# Questions and answers on a computed minibinder for TctD

The target is the tricarboxylate transport transcriptional regulator TctD from *Marinobacter antarcticus*, possibly a single domain of it.

Target sequence: MPYDTFLFRSAARPGNVVLDCASRSADVGGVAIDATPREINLLEVLLRRAGHVVAKPALENTLYAMDAEVTPNALEAAVSRLRKRLTAAGADVQVRTVHGVGYALFAPSVSGE

Starting binder, the first parent: DPEDDEPAPPGEVSRSELVPLFMINLRSFRAAPGRDGEIAGENLEAMTALFKVMSPRERAATVRAVREFLARQ

In silico complex, binder last:
Amino acid sequence: MPYDTFLFRSAARPGNVVLDCASRSADVGGVAIDATPREINLLEVLLRRAGHVVAKPALENTLYAMDAEVTPNALEAAVSRLRKRLTAAGADVQVRTVHGVGYALFAPSVSGE
Amino acid sequence: DPEDDEPAPPGEVSRSELVPLFMINLRSFRAAPGRDGEIAGENLEAMTALFKVMSPRERAATVRAVREFLARQ
């Protein structure tokens, strides 16, 4: 069965990024990261769709439920900050940019995958 | 030369990944028929956006890959 949880595990080994949906917090290797609520929402969408491209409008709709303040800088800046936080914490996932389309979160490489 | 043609910052996908990424989203779309319309809608939106940025050659490769995928179903 597909999971609705956001404790994401790569194909052959567990990932080290945990998102707690109830507390709206994330940790990497058991250490909480200092992420804003918007960065947590962004991470949640990307983890739920790990391995898949998510288009910019879908990400923006998730971030701005009431006021679609949709500027290219707002999403791009949030992704840049999230990427930096994940890298600094030693996360084993990558947020990759699909130019002109959106973003995708990829799990670490494993044998055969 | 791909190494010389990598002007994008680290963390960006290359053009050679566009068709495979389209197919990943398509496979997820097909693997769970009758799943929430939300997941299907998001996959279709990403596939549409991917196809829009493709060159004619990449689009032709995508159409061929889709035909092969459907032939195996």

Structures and outcomes alike are computed, not measured: every verdict here rests on predicted interfaces, and no affinity has been tested.

## Candidate 1

Does the S28->L variant retain less affinity for the target than the parent?

Yes, it is predicted to retain less, so the parent stays. Binder residue 28 sits in the first helix, where S28 hydrogen-bonds to target H52 and lies against it. L28 keeps the packing but cannot make the hydrogen bond. Nearby, binder N25 gains contact with target V53, while binder E45 loses target P57. A bulky, greasy side chain probably suits this spot beside a polar histidine poorly.

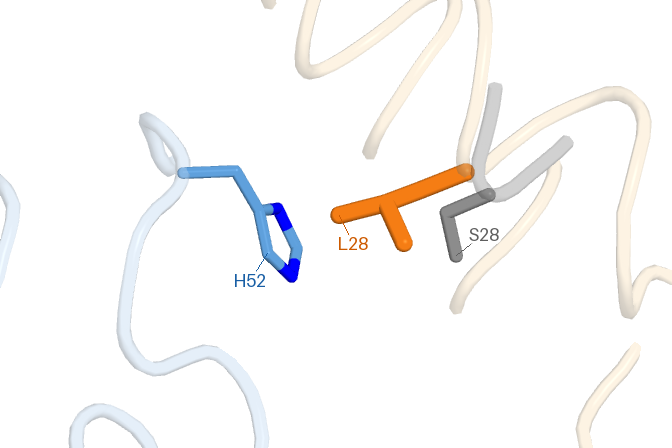
Close-up of S28->L with target H52; the old side chain is gray, the new one orange and the target's residues blue. The close-ups each come from a single predicted structure, whose polar contacts are dashed; the text follows the consensus of the predictions, so the two can differ.

## Candidate 2

What is the verdict on L21->F?

Detrimental, by prediction, and the parent is kept. L21, in the binder's first helix, packs on target V53 and F106. F21 still reaches V53 but trades F106 for target A104. Both side chains are hydrophobic, so the likelier problem is shape: the rigid aromatic ring may not fill this pocket as leucine does.

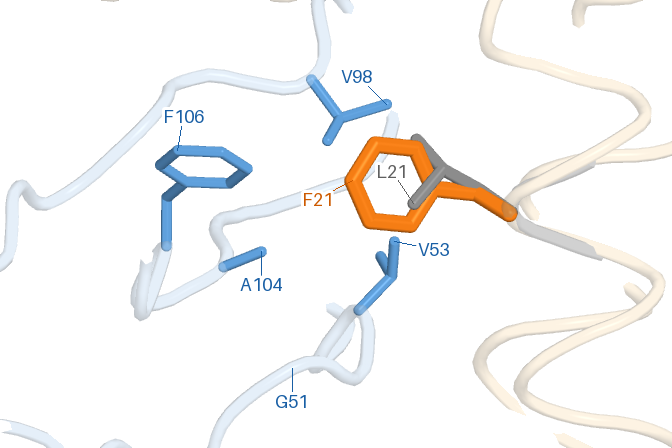
Close-up of L21->F with target G51, V53, V98, A104 and F106.

## Candidate 3

Does E42->L make this a better binder?

Yes, a better one by prediction, and L42 is carried forward into the new parent. In the binder's second helix, E42 forms a salt bridge with target R49. L42 gives up that charge pairing and packs on R49 instead. Binder S28 moves its hydrogen bond from target H52 to R49, and binder E45 loses its packing on target P57. One inference is that greasy contact along arginine's long side chain is worth more here than the salt bridge.

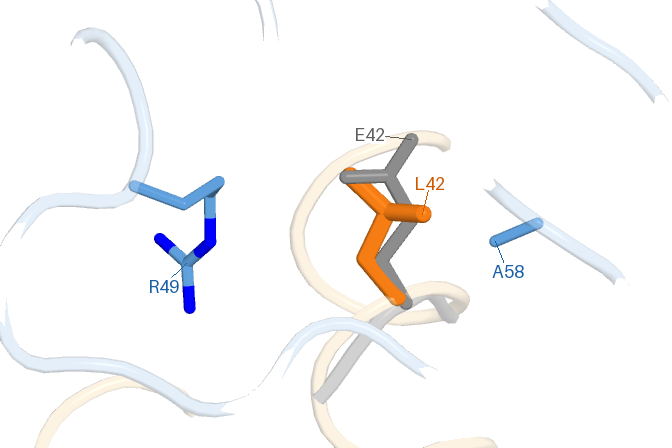
Close-up of E42->L with target R49 and A58.

## Candidate 4

I would be grateful to learn whether the variant with L42->K and V53->Y is expected to keep, gain or lose binding to the target.

It is likely to lose binding, so the parent keeps L42 and V53. Both residues lie in the binder's second helix. K42 leaves target R49 for target A58, and binder I39 also loses R49. Y53 keeps the target G100 and V101 contacts of binder V53 and adds target H99. Lysine and R49 are both positively charged, which may explain the lost contact, but the pair of substitutions cannot be separated.

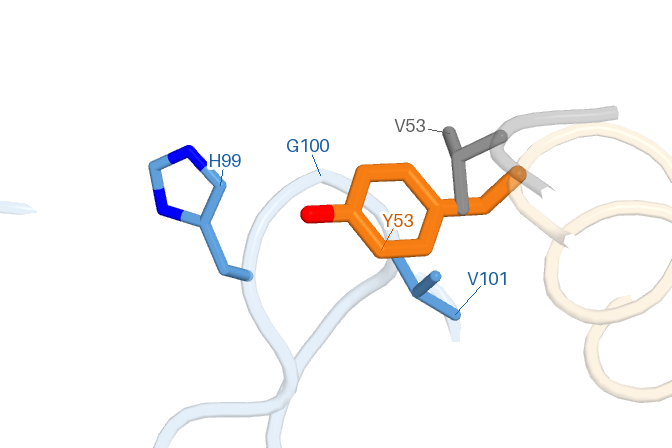
Close-up of V53->Y with target H99, G100 and V101.

## Candidate 5

Real talk: is S14->Q with L21->M bad news for binding?

Yes, predicted binding suffers badly, and neither substitution is kept. Residue 14, in the binder's loop, only grazes target R96 either way. In the first helix, M21 holds on to target V53 and F106, as L21 does, and adds V98. Elsewhere, binder V13 gains target T97 and E45 gains target A58, while binder L50 loses target V53. These contacts do not account for so large a drop, nor do they show which substitution matters.

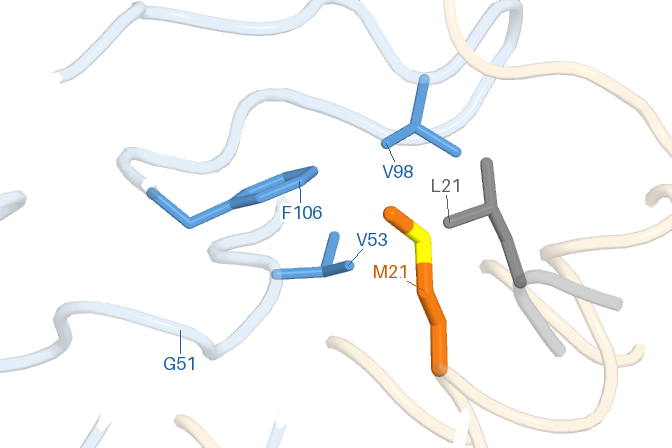
Close-up of L21->M with target G51, V53, V98 and F106.

## Candidate 6

Do N25->A and A46->F together strengthen the binding of the binder to the target?

No, predicted binding gets much weaker, and the parent stands. In the first helix, N25 packs on target H52 and its side chain hydrogen-bonds to the backbone of target V53. In the second, A46 packs on that same V53. The variant's placement on the target is not predicted with confidence, so its new contacts cannot be read. Alanine cannot replace asparagine's side-chain hydrogen bond, a plausible part of the loss, though the much larger F46 may contribute too.

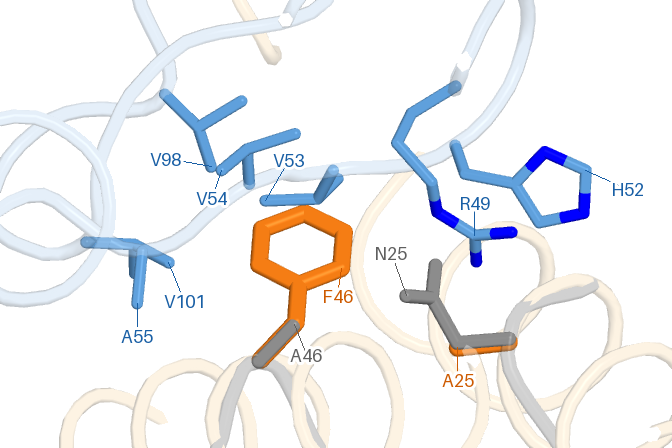
Close-up of N25->A and A46->F, the variant laid onto the earlier design's pose, with target R49, H52, V53, V54, A55, V98 and V101.

## Candidate 7

Does the variant with V13->W and L18->I retain less affinity for the target than the parent?

Yes, far less by prediction, and neither substitution is kept. V13, in the binder's loop, packs on target R96, V98 and F106 and shares a backbone-to-backbone hydrogen bond with target T97. W13 keeps R96 and V98 but loses F106 and the hydrogen bond. L18, in the first helix, touches target V98 only lightly, and I18 has no lasting contact. Binder E12, L21 and A46 also lose contacts, with target T97, F106 and V53 respectively. Tryptophan's bulk may disturb the loop, though the pairing leaves that unproven.

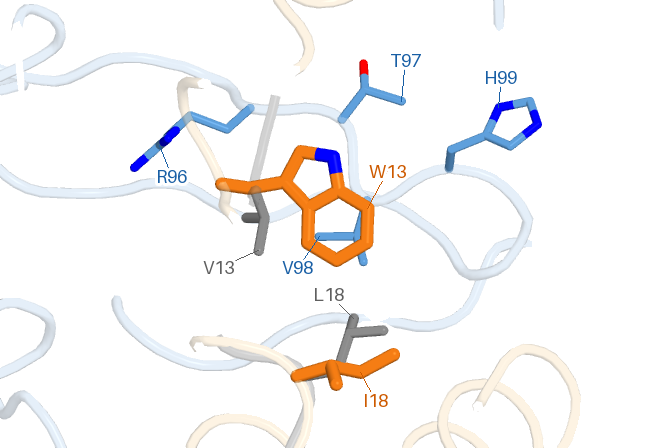
Close-up of V13->W and L18->I, the old binder laid onto the new pose, with target R96, T97, V98 and H99.

## Candidate 8

And the verdict on N25->Y with L50->V?

Strongly detrimental, by prediction, so the parent is unchanged. N25 is the first-helix residue that packs on target H52 and hydrogen-bonds through its side chain to the backbone of target V53. L50, in the second helix, packs on target V53 and V101. The model again offers no reliable placement for the variant, so the replacement contacts are unknown. Tyrosine is far larger than asparagine and may not fit its place, but L50->V could share the blame.

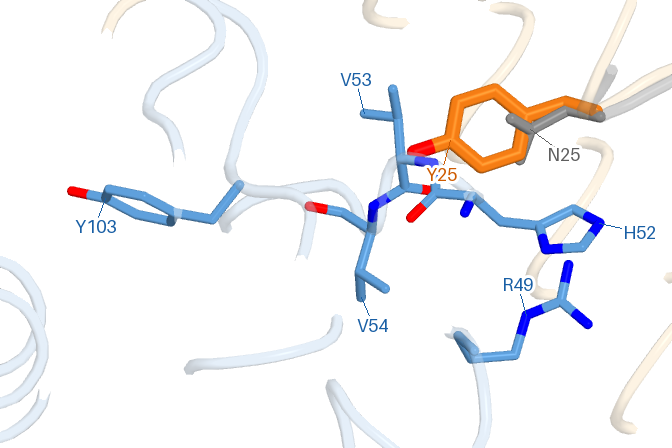
Close-up of N25->Y, the variant laid onto the earlier design's pose, with target R49, H52, V53, V54 and Y103.

## Candidate 9

Do S28->G and R30->M make this a better binder?

Yes, a better one by prediction, and both are carried forward alongside L42. Both positions are in the first helix. S28 hydrogen-bonds to target R49 and packs on target H52; G28 merely brushes H52. Residue 30 has no steady target contact before or after. Meanwhile binder V13 gains packing on target T97, and binder N25 on target V53. Those gains may help, but the contacts do not reveal which substitution brings the improvement.

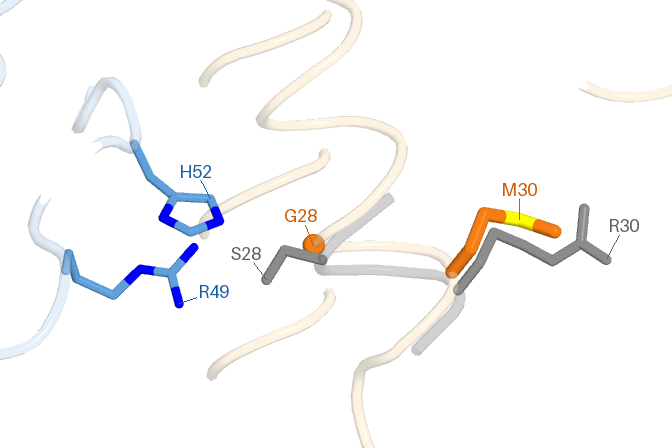
Close-up of S28->G and R30->M with target R49 and H52.

## Candidate 10

I would be grateful to learn whether V13->L with G28->S is expected to keep, gain or lose binding to the target.

It is likely to lose a great deal of binding, so the parent keeps V13 and G28. In the loop, L13 retains the backbone hydrogen bond with target T97 and the packing on target R96, V98 and F106, but no longer packs on T97. In the first helix, S28 again packs on target H52. Binder E17 loses its salt bridge with target R96, and binder N25 its packing on target V53. Losing an opposite-charge pair could well hurt, though neither substitution can be singled out.

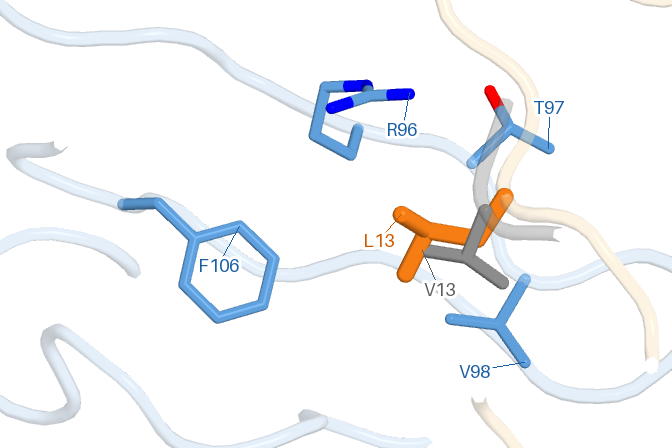
Close-up of V13->L with target R96, T97, V98 and F106.

## Candidate 11

Real talk: is L42->M bad news for binding?

No, it is neutral news by prediction, and the parent keeps L42. In this parent, the second-helix L42 only skims target R49 and A58. M42 packs on A58, while binder V13 loses its packing on target T97. Leucine and methionine are both hydrophobic and similar in size, which fits the even result.

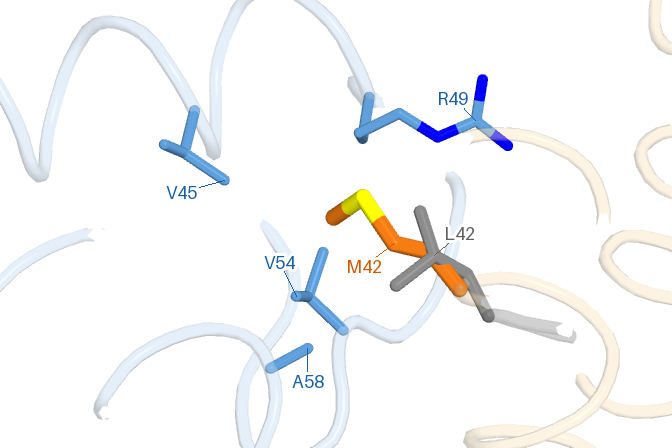
Close-up of L42->M with target V45, R49, V54 and A58.

## Candidate 12

Does L50->I strengthen the binding of the binder to the target?

No, predicted binding stays about the same, and L50 remains. From the second helix, both L50 and I50 pack on target V53 and V101. The two side chains are equally greasy and equal in size, so little changes.

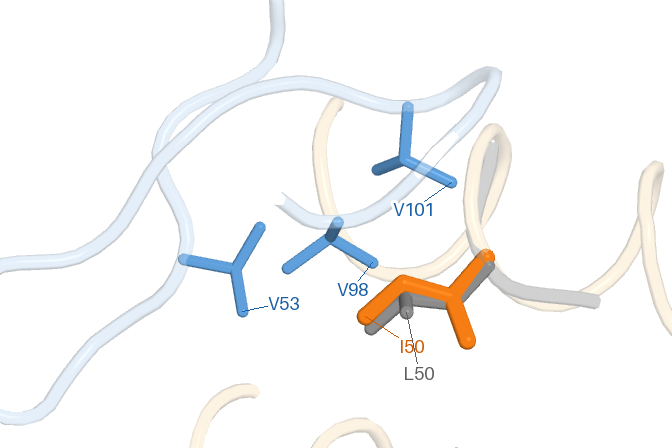
Close-up of L50->I with target V53, V98 and V101.

## Candidate 13

Does the variant with A49->E and L50->Y retain less affinity for the target than the parent?

Yes, it is predicted to retain less, and the parent is kept. These neighbors sit in the second helix. E49 keeps the target V101 contact of A49 and adds target P57; Y50 keeps both of L50's partners, target V53 and V101. Binder L42 gains target R49, but binder V13, L21 and N25 lose target T97, V53 and H52 respectively. Placing a charge against greasy V101 may be costly, though Y50 could equally be responsible.

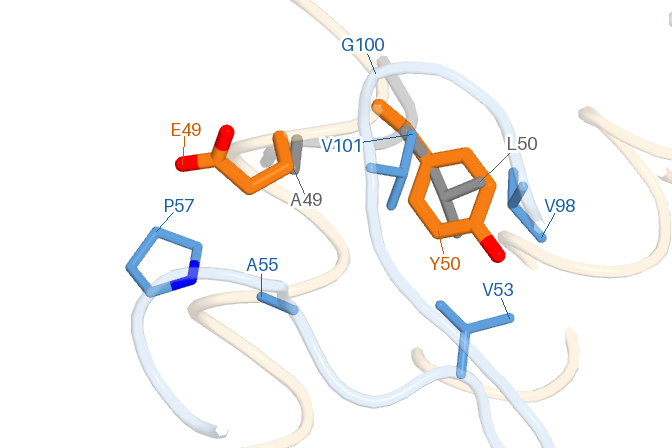
Close-up of A49->E and L50->Y with target V53, A55, P57, V98, G100 and V101.

## Candidate 14

What is the verdict on I24->V?

Neutral, by prediction, so I24 stays in the parent. This first-helix residue packs on target H52, and V24 does the same. The substitution only trims a hydrophobic side chain slightly, which probably explains the small effect.

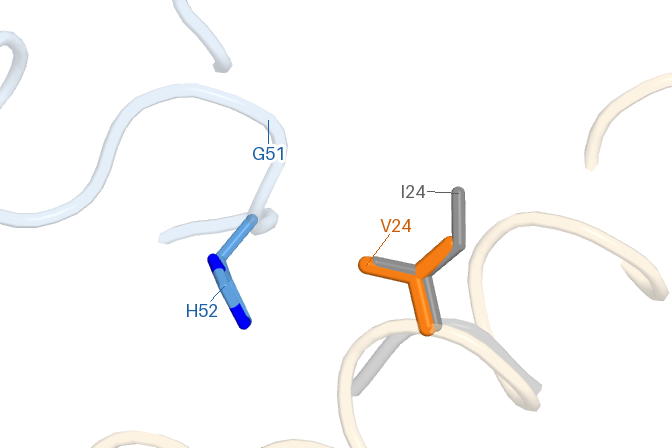
Close-up of I24->V with target G51 and H52.

## Candidate 15

Does L50->F make this a better binder?

No, it is no different by prediction, and L50 is retained. F50 holds target V53 and V101 from the second helix and adds target V98. Binder G11 gains a hydrogen bond from its backbone to target R96, and binder L42 packs on target R49. Against that, binder L21, N25 and N43 lose contacts with target V53, H52 and R49 respectively. Gains and losses may simply cancel.

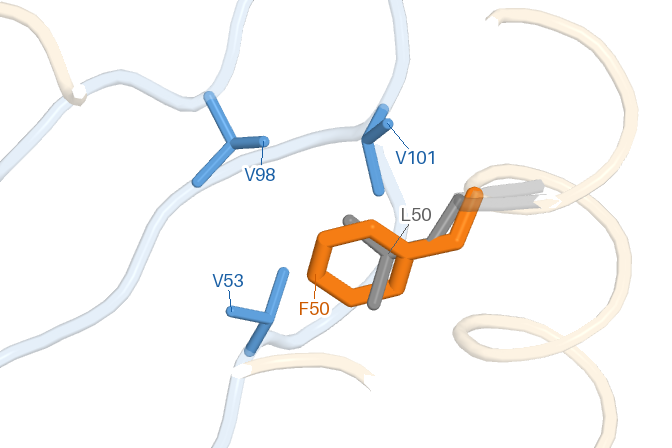
Close-up of L50->F with target V53, V98 and V101.

## Candidate 16

I would be grateful to learn whether the I24->R variant is expected to keep, gain or lose binding to the target.

It is likely to keep it, and the parent goes on with I24. R24, in the first helix, gives up the packing on target H52, packs on target G51 and hydrogen-bonds through its side chain to G51's backbone. The new polar contact perhaps compensates for the lost greasy one.

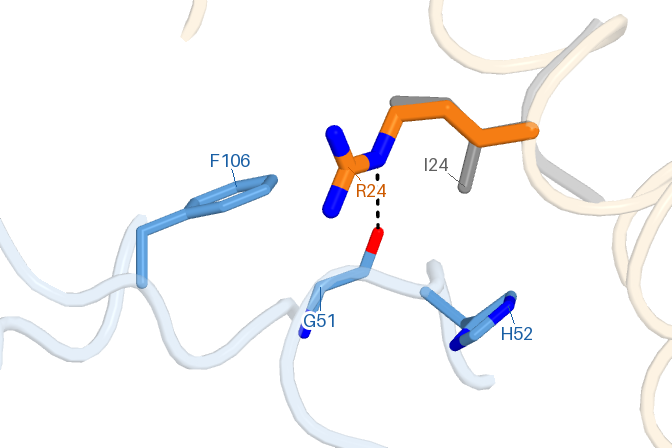
Close-up of I24->R with target G51, H52 and F106.

## Candidate 17

Real talk: is A49->L bad news for binding?

No, it is neutral news by prediction, and A49 is kept. Both A49 and L49 pack on target V101 from the second helix. The larger hydrophobic side chain finds no additional partner, which fits the unchanged result.

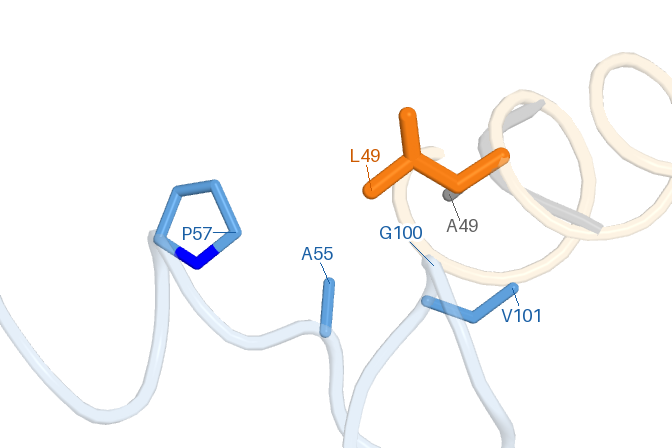
Close-up of A49->L with target A55, P57, G100 and V101.

## Which design comes out best?

The best is the parent left standing: the starting binder with E42->L, S28->G and R30->M. It is predicted to bind better than the start, and its modelled interface is confident.

Final binder sequence: DPEDDEPAPPGEVSRSELVPLFMINLRGFMAAPGRDGEIAGLNLEAMTALFKVMSPRERAATVRAVREFLARQ

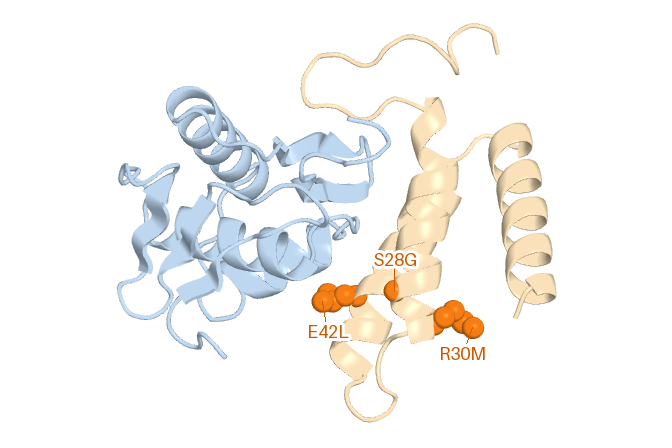
The whole final complex, with the target pale blue, the binder pale orange and the side chains that differ from the start shown as orange spheres.

## What does this target want from a binder?

The predictions favor a greasy core with a few well-placed polar contacts. In the loop, valine at 13 meets target R96, T97, V98 and F106; both larger replacements came with large predicted losses, though always alongside another substitution. In the first helix, leucine at 21 suits target V53 and F106 better than phenylalanine, while methionine remains unresolved. Asparagine at 25 looks worth keeping for its hydrogen bond to the backbone of target V53, since both variants lacking it fared far worse, again with a second change each time. Position 24 is tolerant: isoleucine, valine and arginine perform alike.

At 28, avoid leucine; glycine is favored only in company with M30. In the second helix, an uncharged, greasy residue at 42 suits the patch around target R49 and A58, with leucine and methionine equivalent and lysine doubtful. Position 50 needs a hydrophobic side chain against target V53 and V101, and leucine, isoleucine and phenylalanine all serve. At 49, alanine or leucine works beside V101, whereas glutamate is suspect. E17, facing target R96, looks worth preserving for its opposite charge, but no candidate tests it directly.